# Nanobody mutations against an RNA polymerase alpha C-terminal domain

The target was a *Bradyrhizobium* protein containing an RNA polymerase alpha subunit C-terminal domain, and the sequence used may be a single domain of it. The binder was a 122-residue nanobody. All structures were modelled, and each effect on binding came from computation rather than experiment.

Target sequence: MHVSSGFAQTIELPELSEDADLRILDLEIEKLEKSDTYPYGLTRNKLDKLREAGFATIGQLADATDAELLRIDTIGTKSLNRIKDVVYQAIWM

Starting nanobody: QVQLQESGGGLVQAGGSLRLSCAASGRTSDIYLVGWFRQAPGKEREFVAAVKWSSESSYNADSVKGRFTISRDNAKNTVSLQMNSLKPEDTAVYYCAAIVRSRGDGTYKKYWGQGTQVTVSS

A model of the two together, with the target as the first chain:
């Protein structure tokens, strides 16, 4: 099982060279959605709550403080950790 | 361009500790994030921990939370990974990695170190 590779398959940009800069931080947070090809992503319900709170891009989630995320209804410590795991794994894909 | 050099790997008994260091050189002011990854034989590379270069904000993956701590050494352009309560399953090559943000368009480049071996014996 290849946990970390699922995100890359979901957003693959086949025309980019190895040296090309990626705009991963500008991608919408919904690219992190859990799916058959990305089973370790975030649920749609969790992404909806993040969107409602004003987080639109992967970069915004990476820059969010723990306090900002914990203020979101239904986001506790376990969900916070899950969100950060998914975001940091995706950024380095 | 940024260069990364890992150090501190080695052989340690289970329950022991190691401290890995990652020395960054070059255009280090452009660094956004530094992290550690590890790869055991036959497995995919796994995220371990990350720290924002400009602040002390950091995150450790659930698999190592409570045992590993990532930190930045303000004086030396280094990032350290303190590894405590080591287990045989922590055996891997550990890689330092950086995300360097390009100005003006939100793009970034990824840089990887060469890796340092950590072996935890039972």
């Amino acid at each position: 099982m290849h946990v970390s590779s699922g995100f890359a398959q979901t957003i693959e940009l086949p025309e980019l060279s190895e040296d090309a800069d990626l705009r991963i931080l500008d991608l919408e947070i919904e690219k992190l959605e859990k799916s058959d090809t990305y089973p370790y992503g975030l649920t749609r319900n969790k992404l909806d709550k993040l969107r409602e709170a004003g987080f639109a891009t992967i970069g915004q989630l990476a820059d969010a403080t723990d306090a900002e995320l914990l203020r979101i209804d239904t986001i506790g410590t376990k969900s916070l950790n899950r969100i950060k795991d998914v975001v940091y794994q995706a950024i380095w894909m | 361009q940024v260069q990364l050099q890992e150090s501190g790997g080695g052989l340690v008994q289970a329950g022991g500790s190691l401290r890995l260091s990652c020395a960054a050189s070059g255009r280090t002011s452009d660094i956004y994030l530094v992290g550690w990854f590890r790869q055991a034989p036959g497995k995919e590379r796994e995220f371990v921990a990350a720290v924002k270069w400009s602040s002390e904000s950091s995150y450790n993956a659930d698999s190592v939370k409570g045992r590993f701590t990532i930190s930045r050494d303000n004086a030396k352009n280094t990032v350290s990974l303190q590894m405590n309560s080591l287990k045989p399953e922590d055996t891997a090559v550990y890689y330092c990695a950086a995300i360097v943000r390009s100005r003006g368009d939100g793009t970034y480049k990824k840089y990887w170190g060469q890796g340092t071996q950590v072996t935890v014996s039972s």

The largely helical site included the target's Asp21 to Leu25, Ala62 and Asp63, and a stretch from Lys84 to Trp92. Numbering is sequential along each chain, not by an antibody scheme. Each round mutated the parent, meaning the best nanobody so far.

## CDR3 and the flanks of the site

Round 1 changed arginine 101 to methionine and threonine 107 to serine. Arg101 had grazed target Leu25, while Thr107 had hydrogen-bonded to target Asp21 and packed against it and Arg23. Predicted affinity was essentially unchanged, so the parent stayed. Met101 found no steady partner and Ser107 only brushed target Leu22, suggesting that the lost contacts were dispensable.

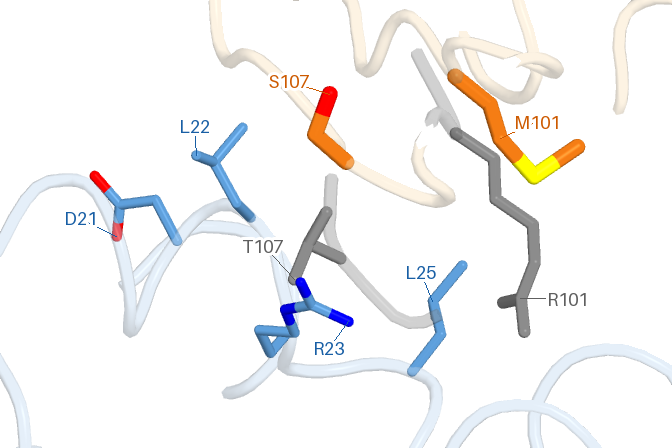
Threonine 107 to serine and arginine 101 to methionine, with old side chains gray, new ones orange, and target Asp21, Leu22, Arg23 and Leu25 blue. Each close-up shows one of several predicted models, with close polar atoms joined by dashes; a bond that most other predictions lack is treated as absent in the text.

Round 2 mutated glycine 35 to methionine and lysine 110 to leucine. Gly35 had lain just within reach of target Trp92, and Lys110 had packed on it. The variant was expected to be a weaker binder and was dropped. It could not be placed confidently on the target. Methionine may have crowded Trp92, but neither mutation was tested alone.

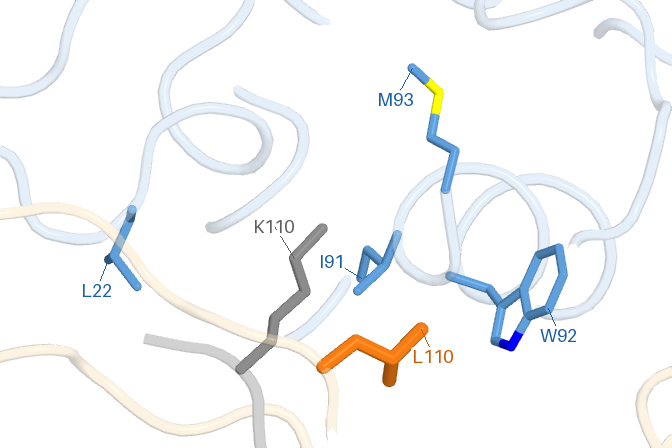
Lysine 110 to leucine, with target Leu22, Ile91, Trp92 and Met93.

Round 3 took threonine 107 to leucine and lysine 109 to arginine. Both had engaged target Asp21, by a hydrogen bond and a salt bridge respectively. Predicted affinity held level, and neither was kept. Leu107 still packed on target Asp21 and Arg23, and Arg109 preserved the salt bridge, so the threonine hydroxyl seemed unnecessary.

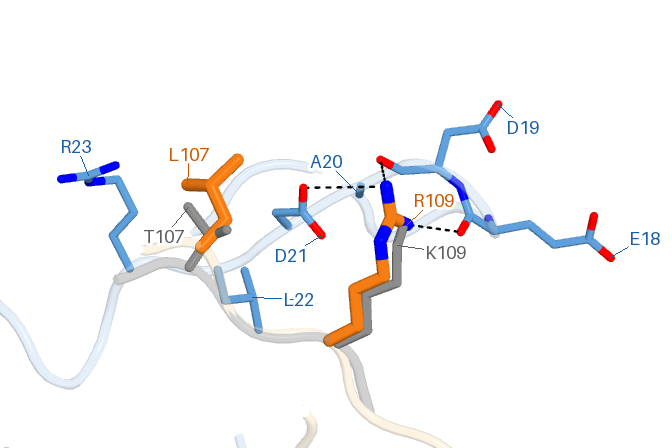
Threonine 107 to leucine and lysine 109 to arginine, near target Asp21 and Arg23.

Round 4 changed tyrosine 59 to phenylalanine, in CDR2, and threonine 107 to isoleucine. Tyr59 had packed on target Lys84, Asp85 and Tyr88 and hydrogen-bonded to Asp85 and the Asn81 backbone; Thr107 had lain on target Asp21 and Arg23. The pair was computed to be neutral and was left behind. Both replacements kept the packing without the hydrogen bonds, which perhaps offered little over bonding to water.

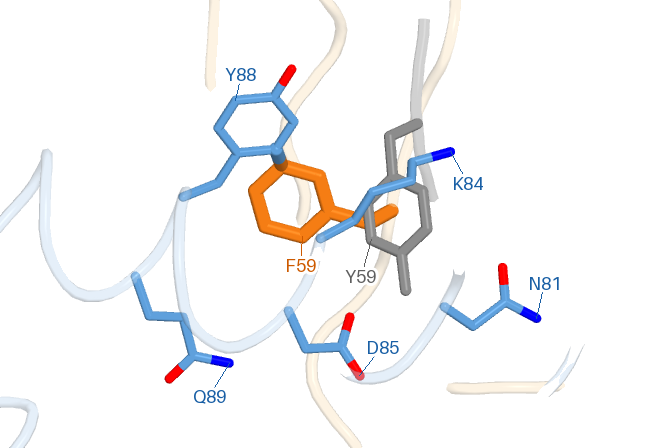
Tyrosine 59 to phenylalanine, with target Asn81, Lys84, Asp85 and Tyr88.

Round 5 tested lysine 109 to arginine alone, at the salt bridge with target Asp21. No real change in affinity was predicted, and the parent stood. Arginine kept the bridge and added some packing on Asp21, so either positive side chain apparently served.

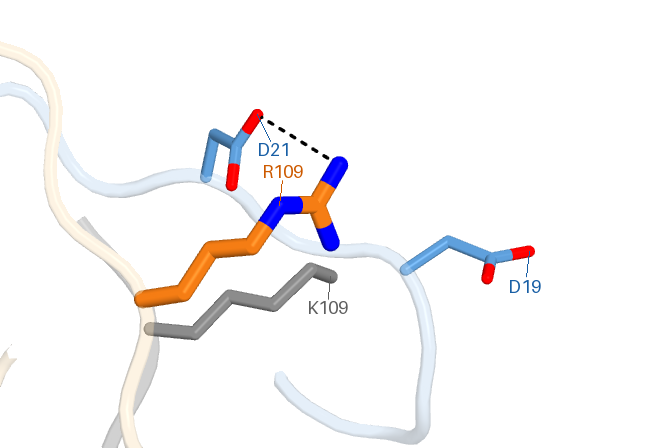
Lysine 109 to arginine, with target Asp19 and Asp21.

Round 6 mutated threonine 107 to arginine, replacing a hydrogen-bond partner of target Asp21. Predicted affinity stayed about the same, and threonine remained. Arg107 formed a salt bridge with Asp21, but the cost of shedding water may have cancelled the attraction.

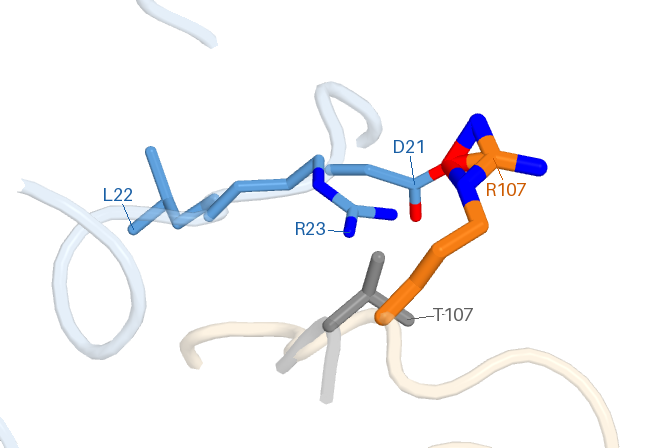
Threonine 107 to arginine, with target Asp21, Leu22 and Arg23.

Round 7 combined threonine 107 to arginine with aspartate 105 to serine. Thr107 had touched target Asp21 and Arg23, and Asp105 had made a backbone hydrogen bond to Arg23. There was neither a predicted gain nor a loss, and the parent was retained. Arg107 bridged to Asp21 while Ser105 held no lasting contact, further suggesting a tolerant edge.

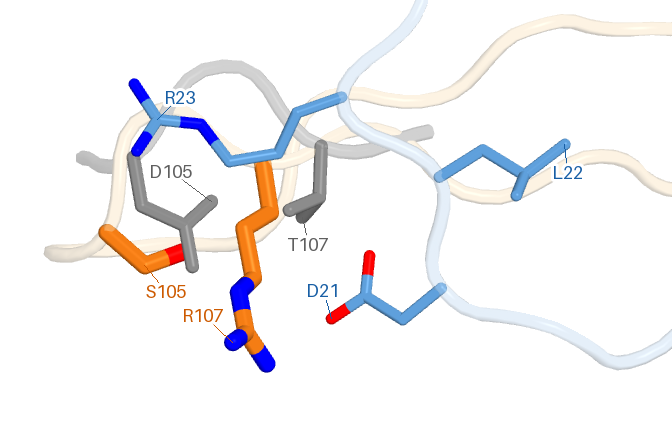
Threonine 107 to arginine and aspartate 105 to serine, with target Asp21, Leu22 and Arg23.

## Around target Leu22, Leu25 and Asp63

Round 8 changed valine 34 to asparagine and tyrosine 108 to methionine. Val34 had skimmed target Trp92, and Tyr108 had packed on target Leu22 and Ile24. Predicted affinity was similar, so neither was adopted. Asn34 remained marginal, while Met108 packed on target Ile24, Leu25 and Ile91 and made a backbone-to-backbone hydrogen bond with Leu22. These contacts did not explain the lack of a gain.

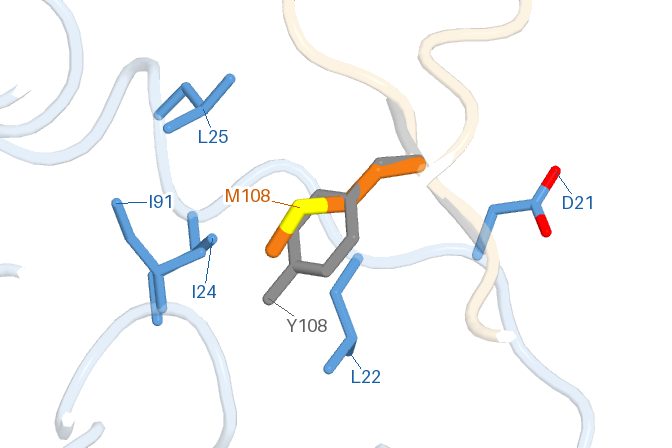
Tyrosine 108 to methionine, with target Leu22, Ile24, Leu25 and Ile91.

Round 9 mutated lysine 52 to leucine and tyrosine 108 to isoleucine. Lys52 had formed a salt bridge with target Asp63 and a hydrogen bond to the Ala62 backbone; Tyr108 had rested on target Leu22 and Ile24. Predicted affinity increased, and this became the parent. In a shifted pose, Ile108 packed on target Leu22, Ile24 and Leu25 and bonded backbone to backbone with Leu22, while Leu52 made only light contact. The nonpolar patch may have been better filled, though neither mutation could be credited separately.

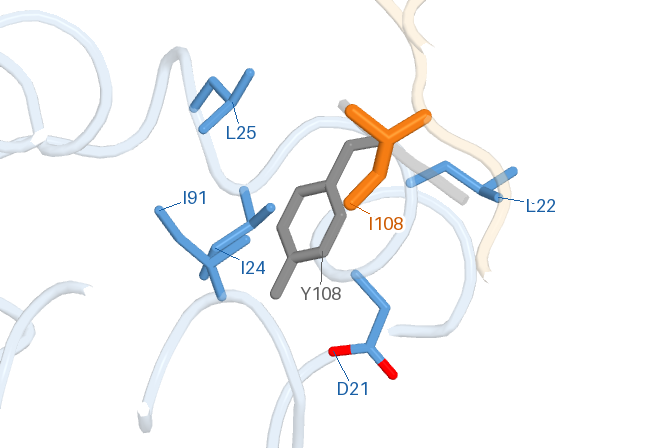
Tyrosine 108 to isoleucine, with target Leu22, Ile24 and Leu25.

Round 10 changed tyrosine 32 to serine in CDR1. The tyrosine had packed on target Leu25 and Asp63 and hydrogen-bonded to Asp63. The result was a large predicted loss, and the mutation was discarded. No reliable binding pose emerged; serine was probably too small to cover that surface.

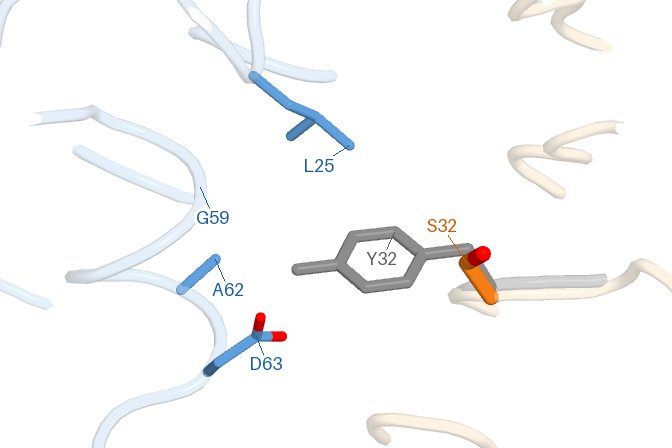
Tyrosine 32 to serine, laid onto the parent's pose, with target Leu25, Gly59, Ala62 and Asp63.

## The target's Tyr88 and Trp92 face and its surroundings

Round 11 took leucine 33 to asparagine and glycine 106 to threonine. Leu33 had packed on target Tyr88, Ile91 and Trp92, while Gly106 had hardly reached target Leu22. Predicted affinity was far lower, and the parent stayed. The complex could not be modelled with confidence. Asparagine may have been too short to trade packing for a useful hydrogen bond, or threonine may have strained the CDR3 loop.

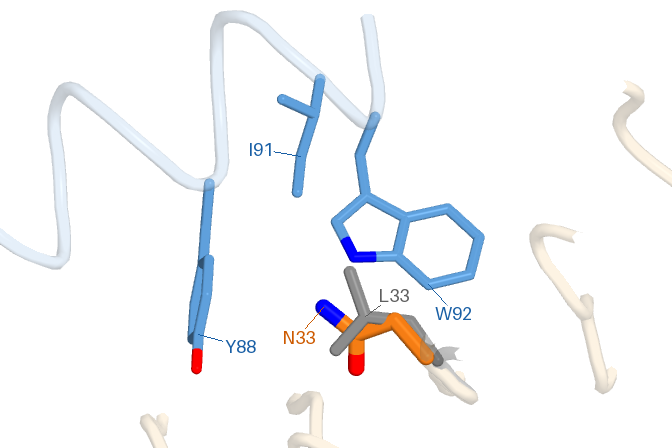
Leucine 33 to asparagine, with target Tyr88, Ile91 and Trp92.

Round 12 changed leucine 33 to glutamine and lysine 109 to arginine. Leu33 still sat on target Tyr88, Ile91 and Trp92, but Lys109 no longer had a steady partner. The pair was computed to be favorable and was carried forward. The pose moved, with Gln33 both packing on and hydrogen-bonding to Trp92, and binder Ser58 gaining a backbone hydrogen bond to target Lys84. Arg109 only grazed target Leu22, so glutamine's longer polar reach was the likelier cause, though it was not isolated.

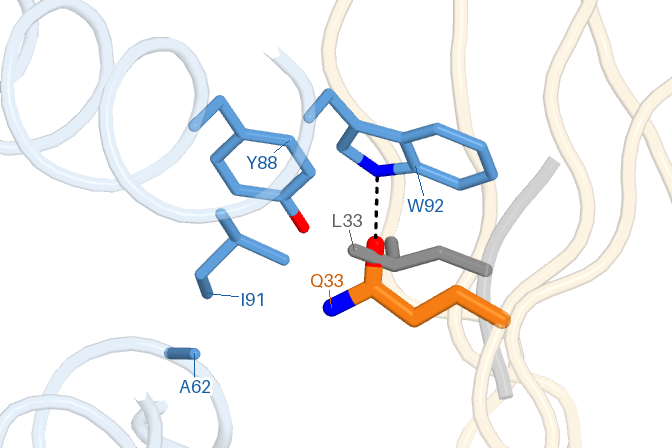
Leucine 33 to glutamine, with target Ala62, Tyr88, Ile91 and Trp92.

## Along target Arg23 to Asp26 and Ala62 to Asp66

Round 13 mutated leucine 52 to glutamine and aspartate 105 to threonine. In this parent, Leu52 packed on target Asp63 and Asp105 formed a salt bridge with target Arg23. Predicted affinity barely moved, and neither was kept. Gln52 hydrogen-bonded to Asp63 and the target Ala62 backbone, while Thr105 lost the bridge. The effects may have offset each other, or both may have been small.

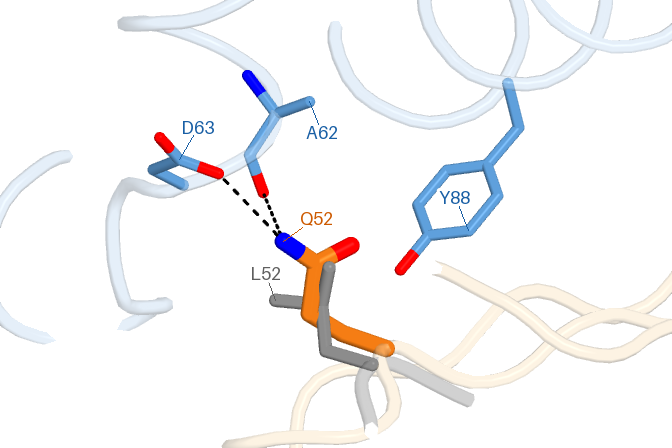
Leucine 52 to glutamine, with target Ala62, Asp63 and Tyr88.

Round 14 changed tyrosine 32 to leucine and isoleucine 108 to tryptophan. Tyr32 had contacted target Leu25 and Asp63, and Ile108 had covered target Leu22, Ile24 and Leu25. This variant was expected to be a stronger binder and became the parent. The pose shifted again: Leu32 packed on Asp63, and Trp108 packed on Leu22 and Leu25 while hydrogen-bonding to target Asp26. Binder Gln33 gained hydrogen bonds to target Tyr88 and the Ala62 backbone. Leucine plausibly retained enough bulk, while tryptophan's ring and NH suited a nonpolar patch bordered by an acid.

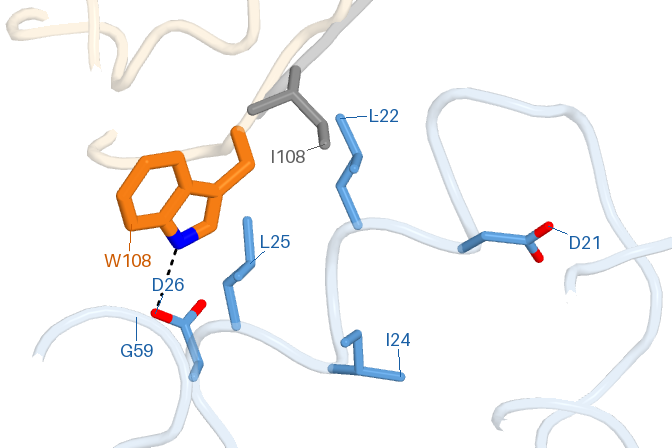
Isoleucine 108 to tryptophan, with target Leu22, Ile24, Leu25 and Asp26.

Round 15 took leucine 32 to threonine and tryptophan 108 to tyrosine. Leu32 had packed on target Asp63, and Trp108 had engaged target Leu22, Leu25 and Asp26. Predicted affinity decreased, so both were rejected. In the altered pose, Thr32 scarcely met Asp63, and Tyr108 packed on target Leu25 and Gly59 and hydrogen-bonded to Asp63. Binder Gln33 lost its recently gained bonds. Reduced bulk at either position could have been responsible.

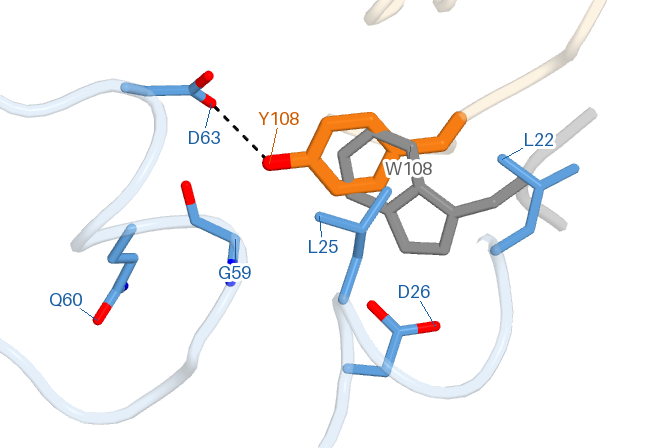
Tryptophan 108 to tyrosine, with target Leu22, Leu25, Asp26, Gly59 and Asp63.

Round 16 mutated serine 55 to glycine, at a CDR2 position that had only brushed target Thr65. Predicted affinity was higher, and the mutation was kept. Gly55 had no steady contact, but binder Glu56 gained a backbone-to-backbone hydrogen bond with target Asp66, and binder Ser57 bonded to target Asp66 and Tyr88. Ser57 gave up a bond to the Asp66 backbone, and binder Gln33 its bond to Tyr88. Glycine's flexibility probably let the loop settle more favorably.

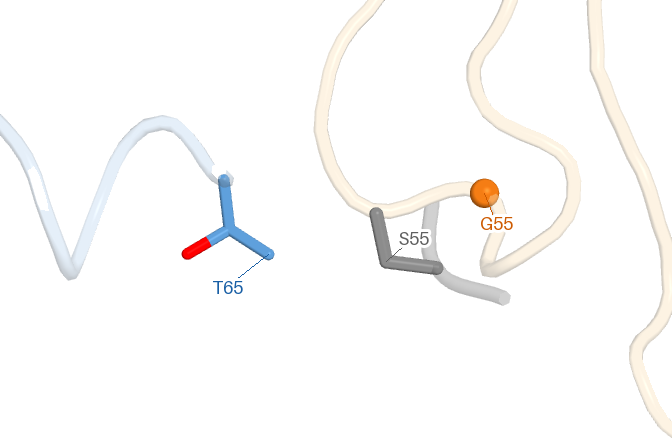
Serine 55 to glycine, with target Thr65.

## What the target wants from a binder

The best design came from round 16 and carried Leu32, Gln33, Leu52, Gly55, Trp108 and Arg109. Its interface was modelled confidently, and its predicted affinity was far higher than at the start.

Final nanobody: QVQLQESGGGLVQAGGSLRLSCAASGRTSDILQVGWFRQAPGKEREFVAAVLWSGESSYNADSVKGRFTISRDNAKNTVSLQMNSLKPEDTAVYYCAAIVRSRGDGTWRKYWGQGTQVTVSS

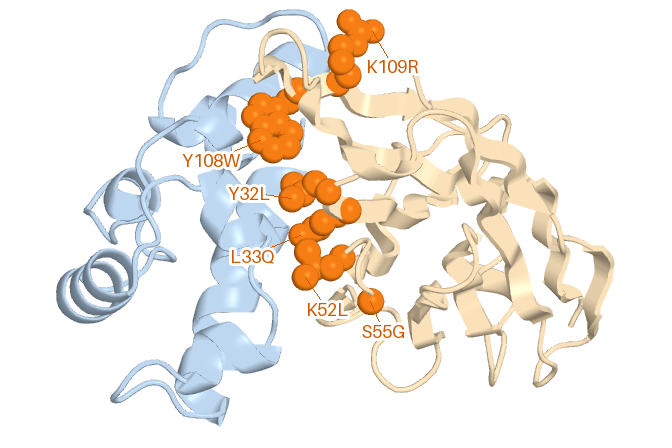
The final complex, with the target pale blue, the binder pale orange, and side chains that differ from the start as orange spheres.

The predictions favored enclosing target Trp92 with nonpolar side chains, here binder Phe37, Phe47, Ala50 and Ile99, alongside a glutamine at 33 that could both pack and hydrogen-bond. They favored a bulky hydrophobic residue at 108 over target Leu22 and Leu25, with tryptophan also reaching Asp26, and a substantial side chain such as leucine at 32 against target Asp63. In CDR2, glycine was preferred at 55, letting its neighbours meet target Asp66 and Tyr88, while an aromatic ring at 59 lay along target Lys84, Asp85 and Tyr88. Position 52 did not appear to need a charge.

The predictions argued against small polar residues at binder position 32. Methionine 35 with leucine 110, and asparagine 33 with threonine 106, were computed to be unfavorable as pairs. Adjusting polar contacts to target Asp21 and Arg23 from positions 105, 107 and 109 brought no predicted gain by itself.